The target was eS24, a protein of the small ribosomal subunit from the archaeon Caldisphaera, or possibly one domain of it. The site lay mainly across its β-strands and neighbouring loops, where hydrophobic side chains sit among charged and polar ones. The binder was a nanobody, numbered sequentially along its chain rather than by antibody convention. All structures and binding effects described here were computed, and none was measured.

Target sequence: MSKKINIDNDVYLEVLDEKENKLLERLEVYGIVHHELKSTPSRITLRKILSQAYSKDISQIFVKSIKTSYGQGISNVHIHIYNTPEFAKKYELKYIVDRNGGYTLEG

Starting nanobody: EVQLVESGGGQVETGGSLRLSCQASGSTSDIRFIAWFRQRPGKEREFVATIRWNGDSTTYGSSVKGRFTISRDNAKSTVYLQMNSLKPEDTAVYYCYAAIDDDFSWGQGTQVTVSS

Folding the sequences together gives this model.
């Protein structure tokens, strides 16, 4: 049974696959965001929601890609969830960290 | 790049069976998993089933579990959806979907109509 993670009213992430990447000490999460008639959720929004859903610190979670199917109200996502914040700092690529607004979100 | 071609759709009576096929071509070694989605009239696309391209892991949507079976033939680069005990509620356009590293591909869909 697929895992559904609510983002907002009528906006949710459907997790289609999770695969452990032992070489990079992270979980590879693949899924689809359903957002009919709404804008694509930001990487930051996804990281916050996933932090709660996977019980991981936001510094361990990065959206590698999010690509919207125009006219379909759906977006494909590929997410990295590291086993620890230290592994994220060791292995995550700088351009991905930058696209995601840094390791942490200053509040 | 990966192209997906669905086939096997058609009209069938309630209680009947159909087998859908999704043939992948192009850079198929990059595929992580293949999934089936469907779009019922007036509804958004919904998940039906998925199978890893290199492995045995399968997952099903709750509305089809126990009735539908997803399988793969590696030699033919083809994924199948065996649909048994079909109901009028299964009437939809069925779409094949491939996850490819940081990208994706959708087929054009095949219509399945289940009559009373």
């Amino acid at each position: 049974m697929s895992k559904k993670i609510n983002i907002d009213n009528d906006v949710y992430l459907e997790v289609l696959d999770e695969k452990e990447n032992k070489l990079l000490e992270r979980l590879e999460v693949y899924g689809i965001v359903h957002h009919e008639l709404k804008s694509t959720p930001s990487r930051i929004t996804l990281r916050k929601i996933l932090s709660q859903a996977y019980s991981k610190d936001i510094s361990q979670i990065f959206v590698k890609s999010i690509k919207t199917s125009y006219g379909q109200g759906i977006s494909n996502v590929h997410i990295h969830i590291y086993n620890t914040p230290e592994f994220a700092k060791k292995y995550e690529l700088k351009y991905i960290v930058d696209r995601n607004g840094g390791y942490t979100l200053e509040g | 790049e990966v192209q997906l071609v669905e086939s096997g759709g058609g009209q069938v009576e309630t209680g009947g069976s159909l087998r859908l096929s999704c043939q992948a071509s192009g850079s198929t070694s990059d595929i992580r998993f293949i999934a089936w989605f469907r779009q019922r009239p007036g509804k958004e696309r919904e998940f039906v089933a998925t199978i890893r391209w290199n492995g045995d892991s399968t997952t099903y949507g709750s509305s089809v579990k126990g009735r539908f079976t997803i399988s793969r033939d590696n030699a033919k680069s083809t994924v199948y959806l065996q649909m048994n005990s079909l109901k009028p509620e299964d009437t939809a356009v069925y779409y094949c979907y491939a996850a490819i590293d940081d990208d994706f591909s959708w087929g054009q869909g095949t219509q399945v109509t289940v009559s009373s």

Each step mutated the running best, initially the starting nanobody, and was compared with it.

The first step was Arg52Met in CDR2, where the arginine formed a salt bridge with target Asp17 and a hydrogen bond to the backbone of target Glu18. This mutation was predicted to worsen binding greatly. The variant could not be placed reliably on the target. Methionine has much of arginine's length but neither its charge nor its hydrogen-bond donors, which probably mattered at this acidic spot.

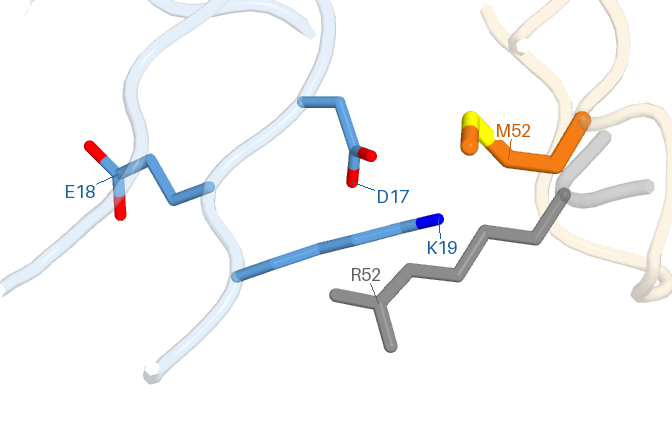
Arg52Met beside target Asp17, Glu18 and Lys19, with the old side chain gray, the new one orange and target residues blue. In every panel, a dashed line is a polar contact in that particular model; the text counts only contacts that most of the models share.

Next came Tyr97Gln, at the base of CDR3. The tyrosine lay against target Ile32 and Asn76 and hydrogen-bonded to the latter. Predicted binding after the mutation was far worse than that of the running best, and no dependable binding geometry emerged. Glutamine can still hydrogen-bond, but it may have been too polar and flexible a neighbour for the isoleucine.

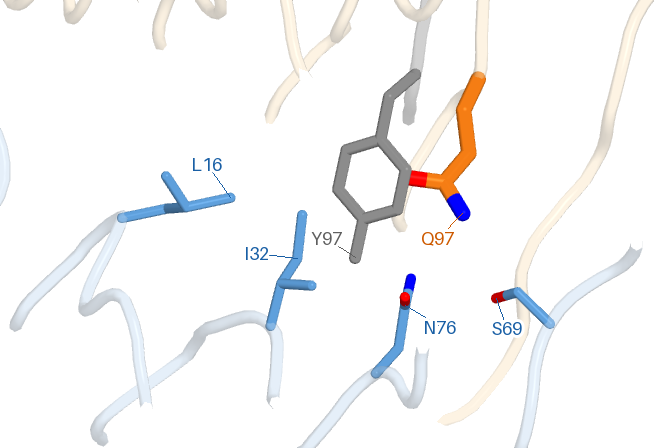
Tyr97Gln with target Leu16, Ile32, Ser69 and Asn76.

Thr59Pro and Phe104Thr were then made together. In CDR2, Thr59 touched target Met1, while Phe104 in CDR3 rested against target Lys67 and Asn76. For modelled binding, the pair was very harmful, and it left the binder's position uncertain. Proline restricts the backbone and threonine offers far less surface than a phenyl ring, so either could have been responsible.

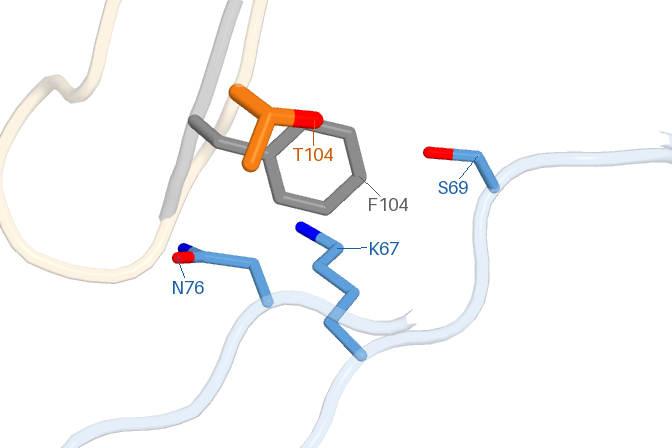
Phe104Thr with target Lys67, Ser69 and Asn76.

The following step combined Arg32Gly with Arg52Trp. Arg32, in CDR1, leaned on target Tyr30 and hydrogen-bonded to it, though it also sat near the like charge of target Lys19. Arg52 held target Asp17 and the Glu18 backbone. The mutations severely compromised predicted affinity, and the model found no convincing arrangement. Removing both positive charges near the target's acidic stretch was a plausible cause, though their effects could not be separated.

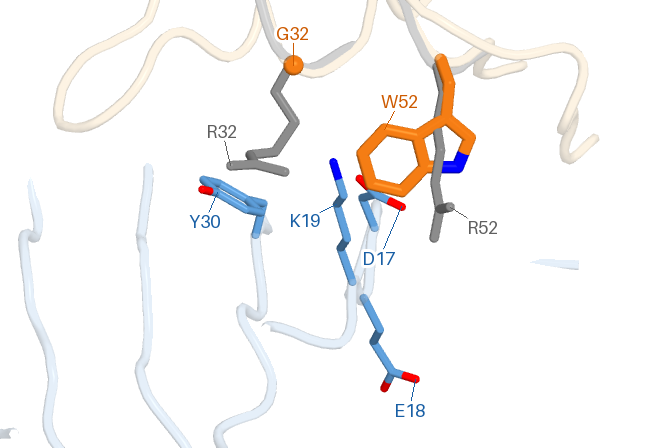
Arg52Trp and Arg32Gly, with the variant laid onto the earlier design's pose, near target Asp17, Glu18, Lys19 and Tyr30.

Phe33Val shrank a CDR1 side chain that covered target Leu16, Asp17 and Tyr30. It made for an essentially unchanged binder in the predictions and was not kept. Valine reached only Asp17, while binder Tyr97 picked up target Leu16 and stopped packing against Asn76. The full ring seemed dispensable here, perhaps because the tyrosine compensated.

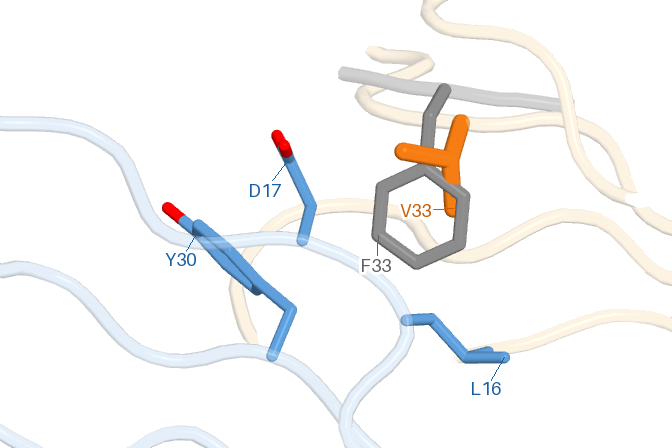
Phe33Val with target Leu16, Asp17 and Tyr30.

Then came Phe104Leu, replacing the ring that lay against target Lys67 and Asn76. This mutation was expected to worsen binding, and the complex was poorly defined. Leucine is also hydrophobic, so the loss suggested that the size or flatness of the ring mattered.

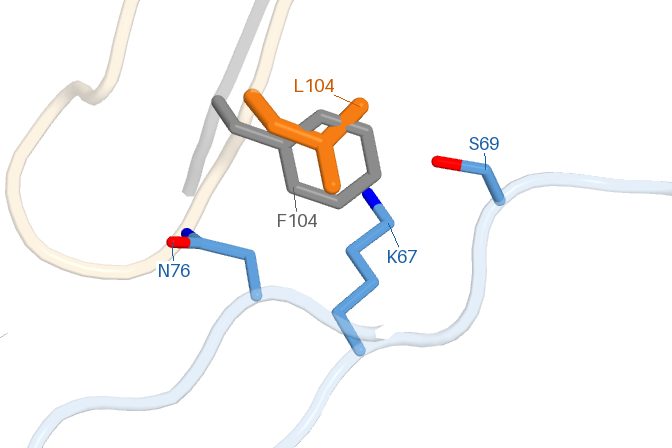
Phe104Leu with target Lys67, Ser69 and Asn76.

Tyr97Thr returned to the tyrosine that contacted target Ile32 and Asn76. Computed binding was on par with that of the running best, which stayed in place. Threonine made no lasting contact with the target, and the nanobody adopted a different pose. Tyrosine was therefore not indispensable, although the contacts did not explain why threonine was tolerated when glutamine was not.

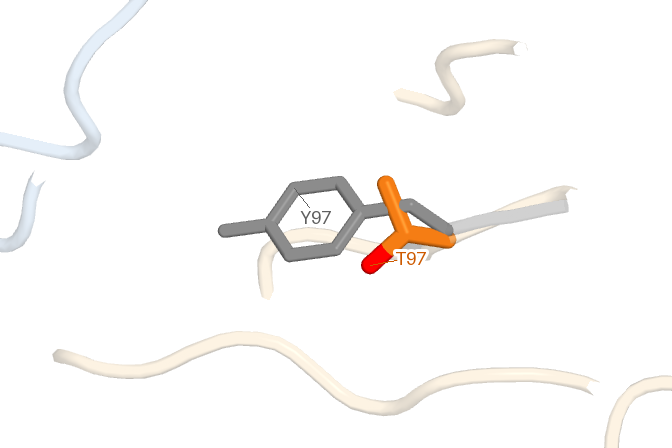
Tyr97Thr, with the old binder laid onto the new pose and no target residue close enough to be drawn.

Arg52His was next paired with Asp102Glu. Arg52 bridged to target Asp17 and bonded to the Glu18 backbone. Asp102, in CDR3, lay against target Lys64 in a salt bridge, hydrogen-bonded to target His78 and used its own backbone to bond to target Lys67. For predicted binding, the combination was harmful, and no trustworthy pose resulted. Histidine is shorter than arginine and mostly uncharged, while glutamate pushes the acid further out, so either could have upset a charge pair.

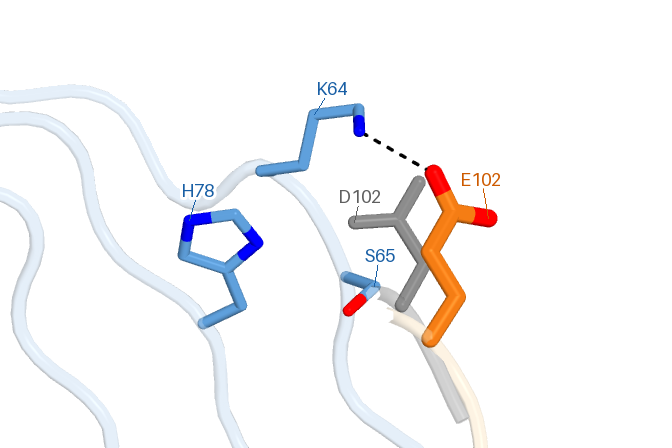
Asp102Glu with target Lys64, Ser65 and His78.

Ile100Leu altered a CDR3 residue with no persistent target contact. The mutation boosted predicted affinity, and the variant became the running best. Leucine only grazed target Tyr30, but its neighbour, binder Asp101, gained a hydrogen bond to that tyrosine. Moving the side chain's branch point away from the backbone may have let the loop settle more favourably.

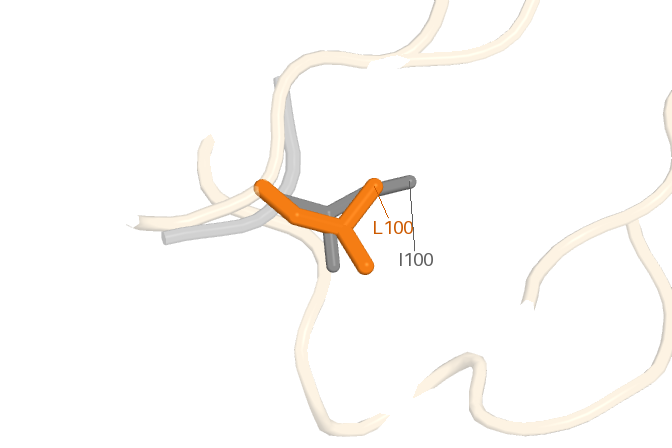
Ile100Leu, with no target residue close enough to be drawn.

On this background, Phe104Tyr added a hydroxyl to the ring, which now touched target Lys67, Ser69 and Asn76. It made for a worse binder in the model. Tyrosine kept the same neighbours, and binder Arg32 even gained a salt bridge to target Asp17, so the contacts offered no explanation. The hydroxyl may have been awkward to accommodate.

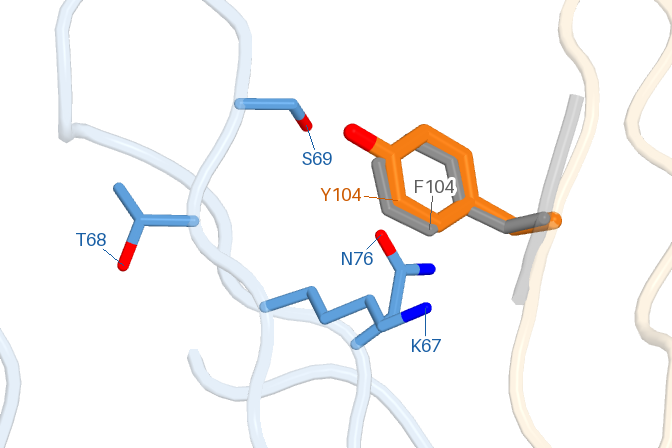
Phe104Tyr with target Lys67, Thr68, Ser69 and Asn76.

Asn54Arg and Asp101Glu were introduced together. Asn54, in CDR2, had no regular partner on the target, while Asp101 hydrogen-bonded to target Tyr30 and, through its backbone, to target His78. The pair was predicted to improve binding, and both mutations were carried forward. Arg54 also stayed clear of the target. Glu101 kept those hydrogen bonds and added a salt bridge to target Lys64, despite approaching the like charge of target Glu28. Elsewhere, binder Glu44 gained a hydrogen bond to target Tyr12 and binder Trp106 lost one to target Ser69. Glutamate's longer reach was an appealing explanation, but neither mutation was tested alone.

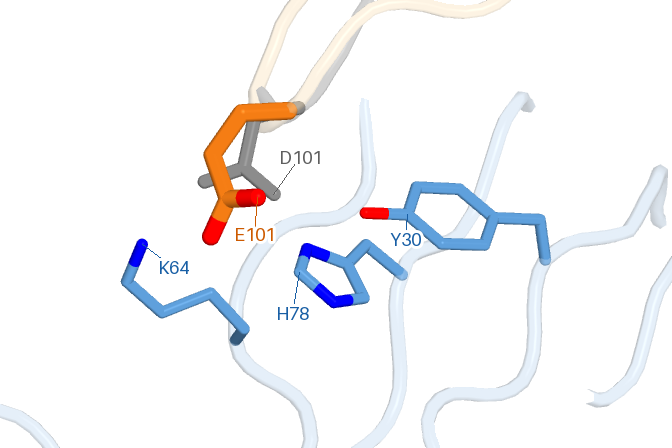
Asp101Glu with target Tyr30, Lys64 and His78.

Phe104Tyr was then tried on the new running best, where the phenylalanine lay against target Lys67 and Asn76. Predicted binding was far worse than that of the running best. Tyrosine touched Lys67 and Ser69 but no longer Asn76, and binder Trp106 lost its packing against target Ile32 while regaining its bond to Ser69. The extra hydroxyl may have displaced the ring and its surroundings.

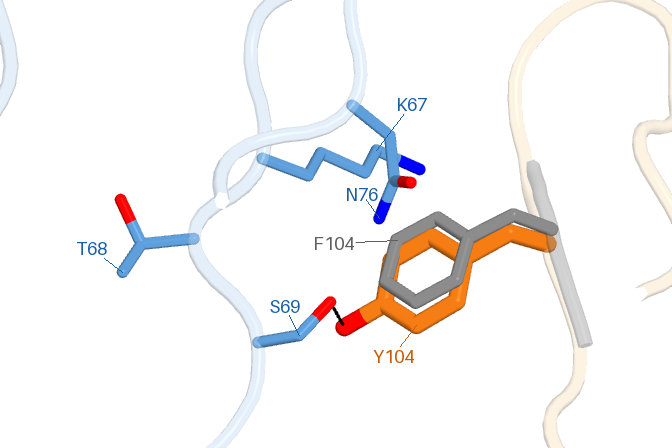
Phe104Tyr on the Glu101 background, with target Lys67, Thr68, Ser69 and Asn76.

Phe104Leu was also revisited, again removing the ring from target Lys67 and Asn76. For computed binding it was very harmful, and the nanobody could not be positioned with any certainty. Taken with the tyrosine results, this pointed to a spot suited to a flat ring without a polar tip.

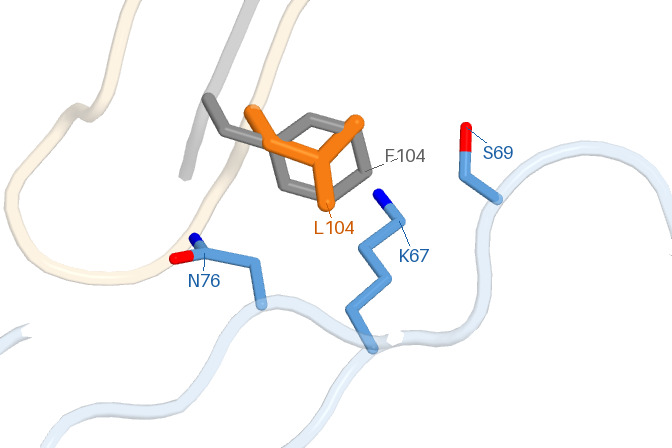
Phe104Leu on the Glu101 background, with target Lys67, Ser69 and Asn76.

Ala99Gly removed a CDR3 methyl group that only brushed target Tyr30. The mutation raised predicted affinity and was kept in the new running best. Glycine made just a glancing contact with target Asn76, but the whole pose shifted. Binder Arg32 traded its hydrogen bond to target Tyr30 for a salt bridge with Asp17, while moving near Lys19. Binder Phe33 left Asp17 and met target Gly31, and framework Phe37 left target Leu16. Extra room or backbone freedom probably allowed the nanobody to reseat itself.

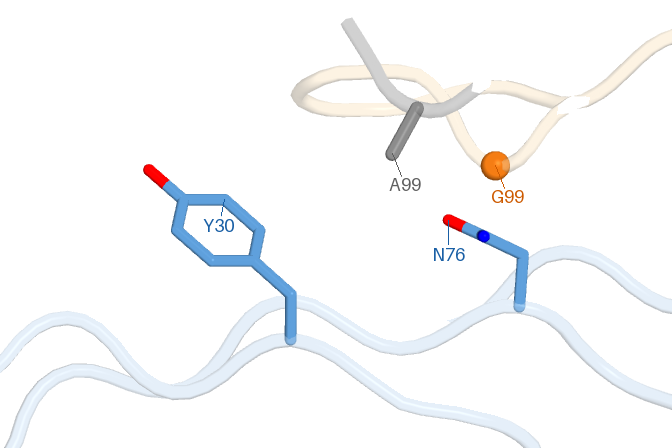
Ala99Gly with target Tyr30 and Asn76.

Phe33Arg was then combined with Asp103Glu. Phe33 now covered target Leu16, Gly31 and Ile32, and Asp103 in CDR3 formed a salt bridge with target Lys67. Together they made for a much worse predicted binder. Glu103 kept its bridge, while Arg33 lay along target Leu16 and Asp17, bonding to the backbone of the former and pairing with the charge of the latter. Binder Arg52, however, lost its own bond to the Leu16 backbone and its packing against Asp17. The new arginine may have competed with it while uncovering a hydrophobic patch, though Glu103 could have contributed.

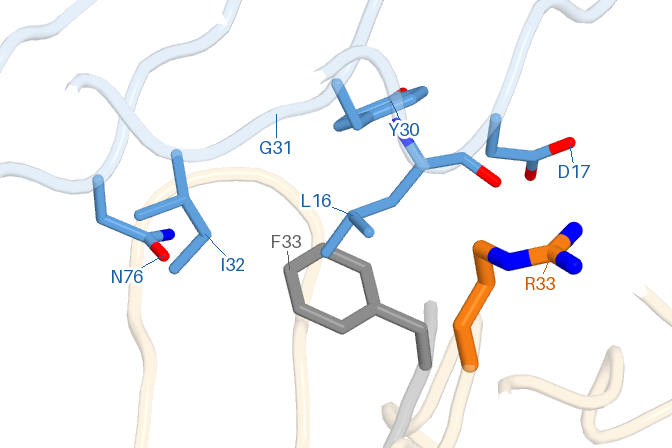
Phe33Arg with target Leu16, Asp17, Tyr30, Gly31, Ile32 and Asn76.

Asp102Met was likewise made with Asp103Glu. Asp102 bridged to target Lys64 and hydrogen-bonded to target Ser65 and His78, with Asp103 paired to target Lys67. These mutations were expected to worsen binding greatly. Methionine lay against Lys64 and Ser65 without any of the polar bonds, whereas Glu103 retained its bridge and gained a backbone hydrogen bond to target Asn76. Losing the acid at 102 seemed the likelier cause, but Asp103Glu was never isolated.

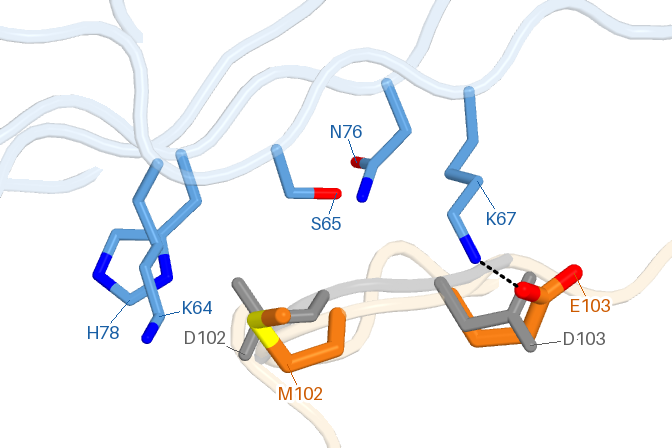
Asp102Met and Asp103Glu with target Lys64, Ser65, Lys67, Asn76 and His78.

Arg32Ile and Tyr97Phe followed as a pair. Arg32 bridged to target Asp17 and rested on Tyr30, close to Lys19, while Tyr97 touched target Ile32 and hydrogen-bonded to Asn76. Modelled binding was worse than that of the running best. Both replacements stayed against those partners, apart from Lys19, but the salt bridge and the hydroxyl's hydrogen bond were gone. New backbone bonds from binder Leu100 and Asp103 to target Asn76 apparently did not compensate, and the loss could not be assigned to either mutation.

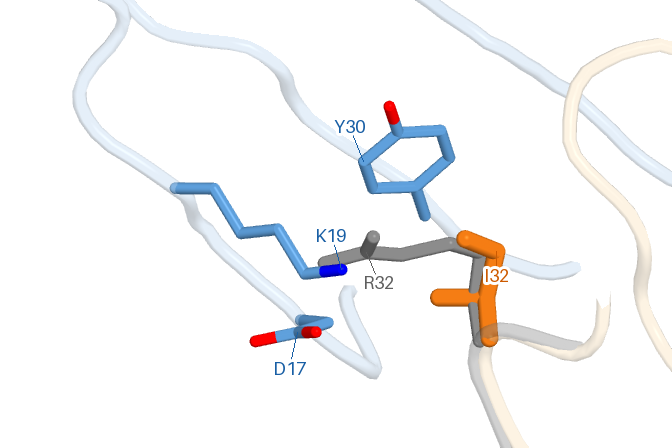
Arg32Ile with target Asp17, Lys19 and Tyr30.

Asp102Gln put a neutral amide in place of the acid that held target Lys64, Ser65 and His78. For predicted binding, it was harmful. Glutamine merely lay against Lys64, and binder Glu101 lost its packing against His78. Considered alongside the glutamate and methionine variants, this suggested that the position suited a short, negatively charged side chain.

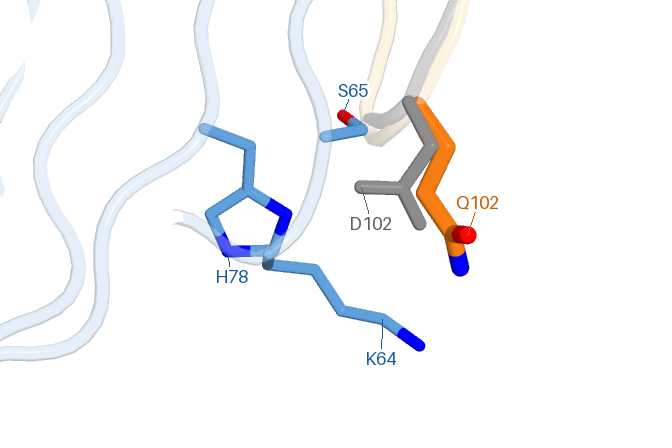
Asp102Gln with target Lys64, Ser65 and His78.

The best design overall carried Asn54Arg, Ala99Gly, Ile100Leu and Asp101Glu. It was predicted to bind far better than the starting nanobody, with moderate confidence in the modelled interface.

Final nanobody: EVQLVESGGGQVETGGSLRLSCQASGSTSDIRFIAWFRQRPGKEREFVATIRWRGDSTTYGSSVKGRFTISRDNAKSTVYLQMNSLKPEDTAVYYCYAGLEDDFSWGQGTQVTVSS

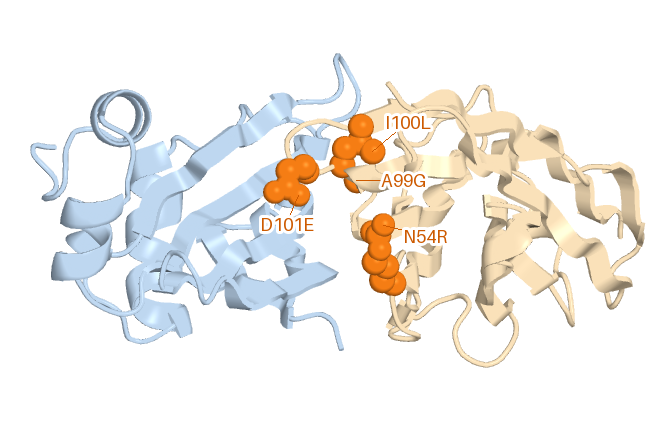
The final complex, with the target pale blue, the binder pale orange and side chains that differ from the start shown as orange spheres.

The predictions favoured a binder with a hydrophobic centre flanked by complementary charges. On one side, target Asp17 was met by binder Arg52 and Arg32, with the clearest evidence for arginine at 52. On the other, target Lys64, Ser65 and His78 suited aspartate at binder 102, and target Lys67 paired with aspartate at 103. Binder Glu101 held target Tyr30 and His78, although its bridge to Lys64 did not persist in the final model.

Between these, binder Phe33, Phe37 and Tyr97 covered the patch around target Leu16 and Ile32, with some latitude seen at 33 and 97 on the starting background. Position 104, against target Lys67 through Ser69 and Asn76, was stricter and preferred phenylalanine to every alternative tried. Glycine at 99 and leucine at 100 were favoured despite scarcely touching the target, probably for how they seated CDR3.

The predictions argued against replacing Arg52 or Phe104, neutralising Asp102, or putting glutamine at 97. More tentatively, since these came only in pairs, they discouraged removing Arg32, placing arginine at 33 and lengthening the acids at 102 or 103.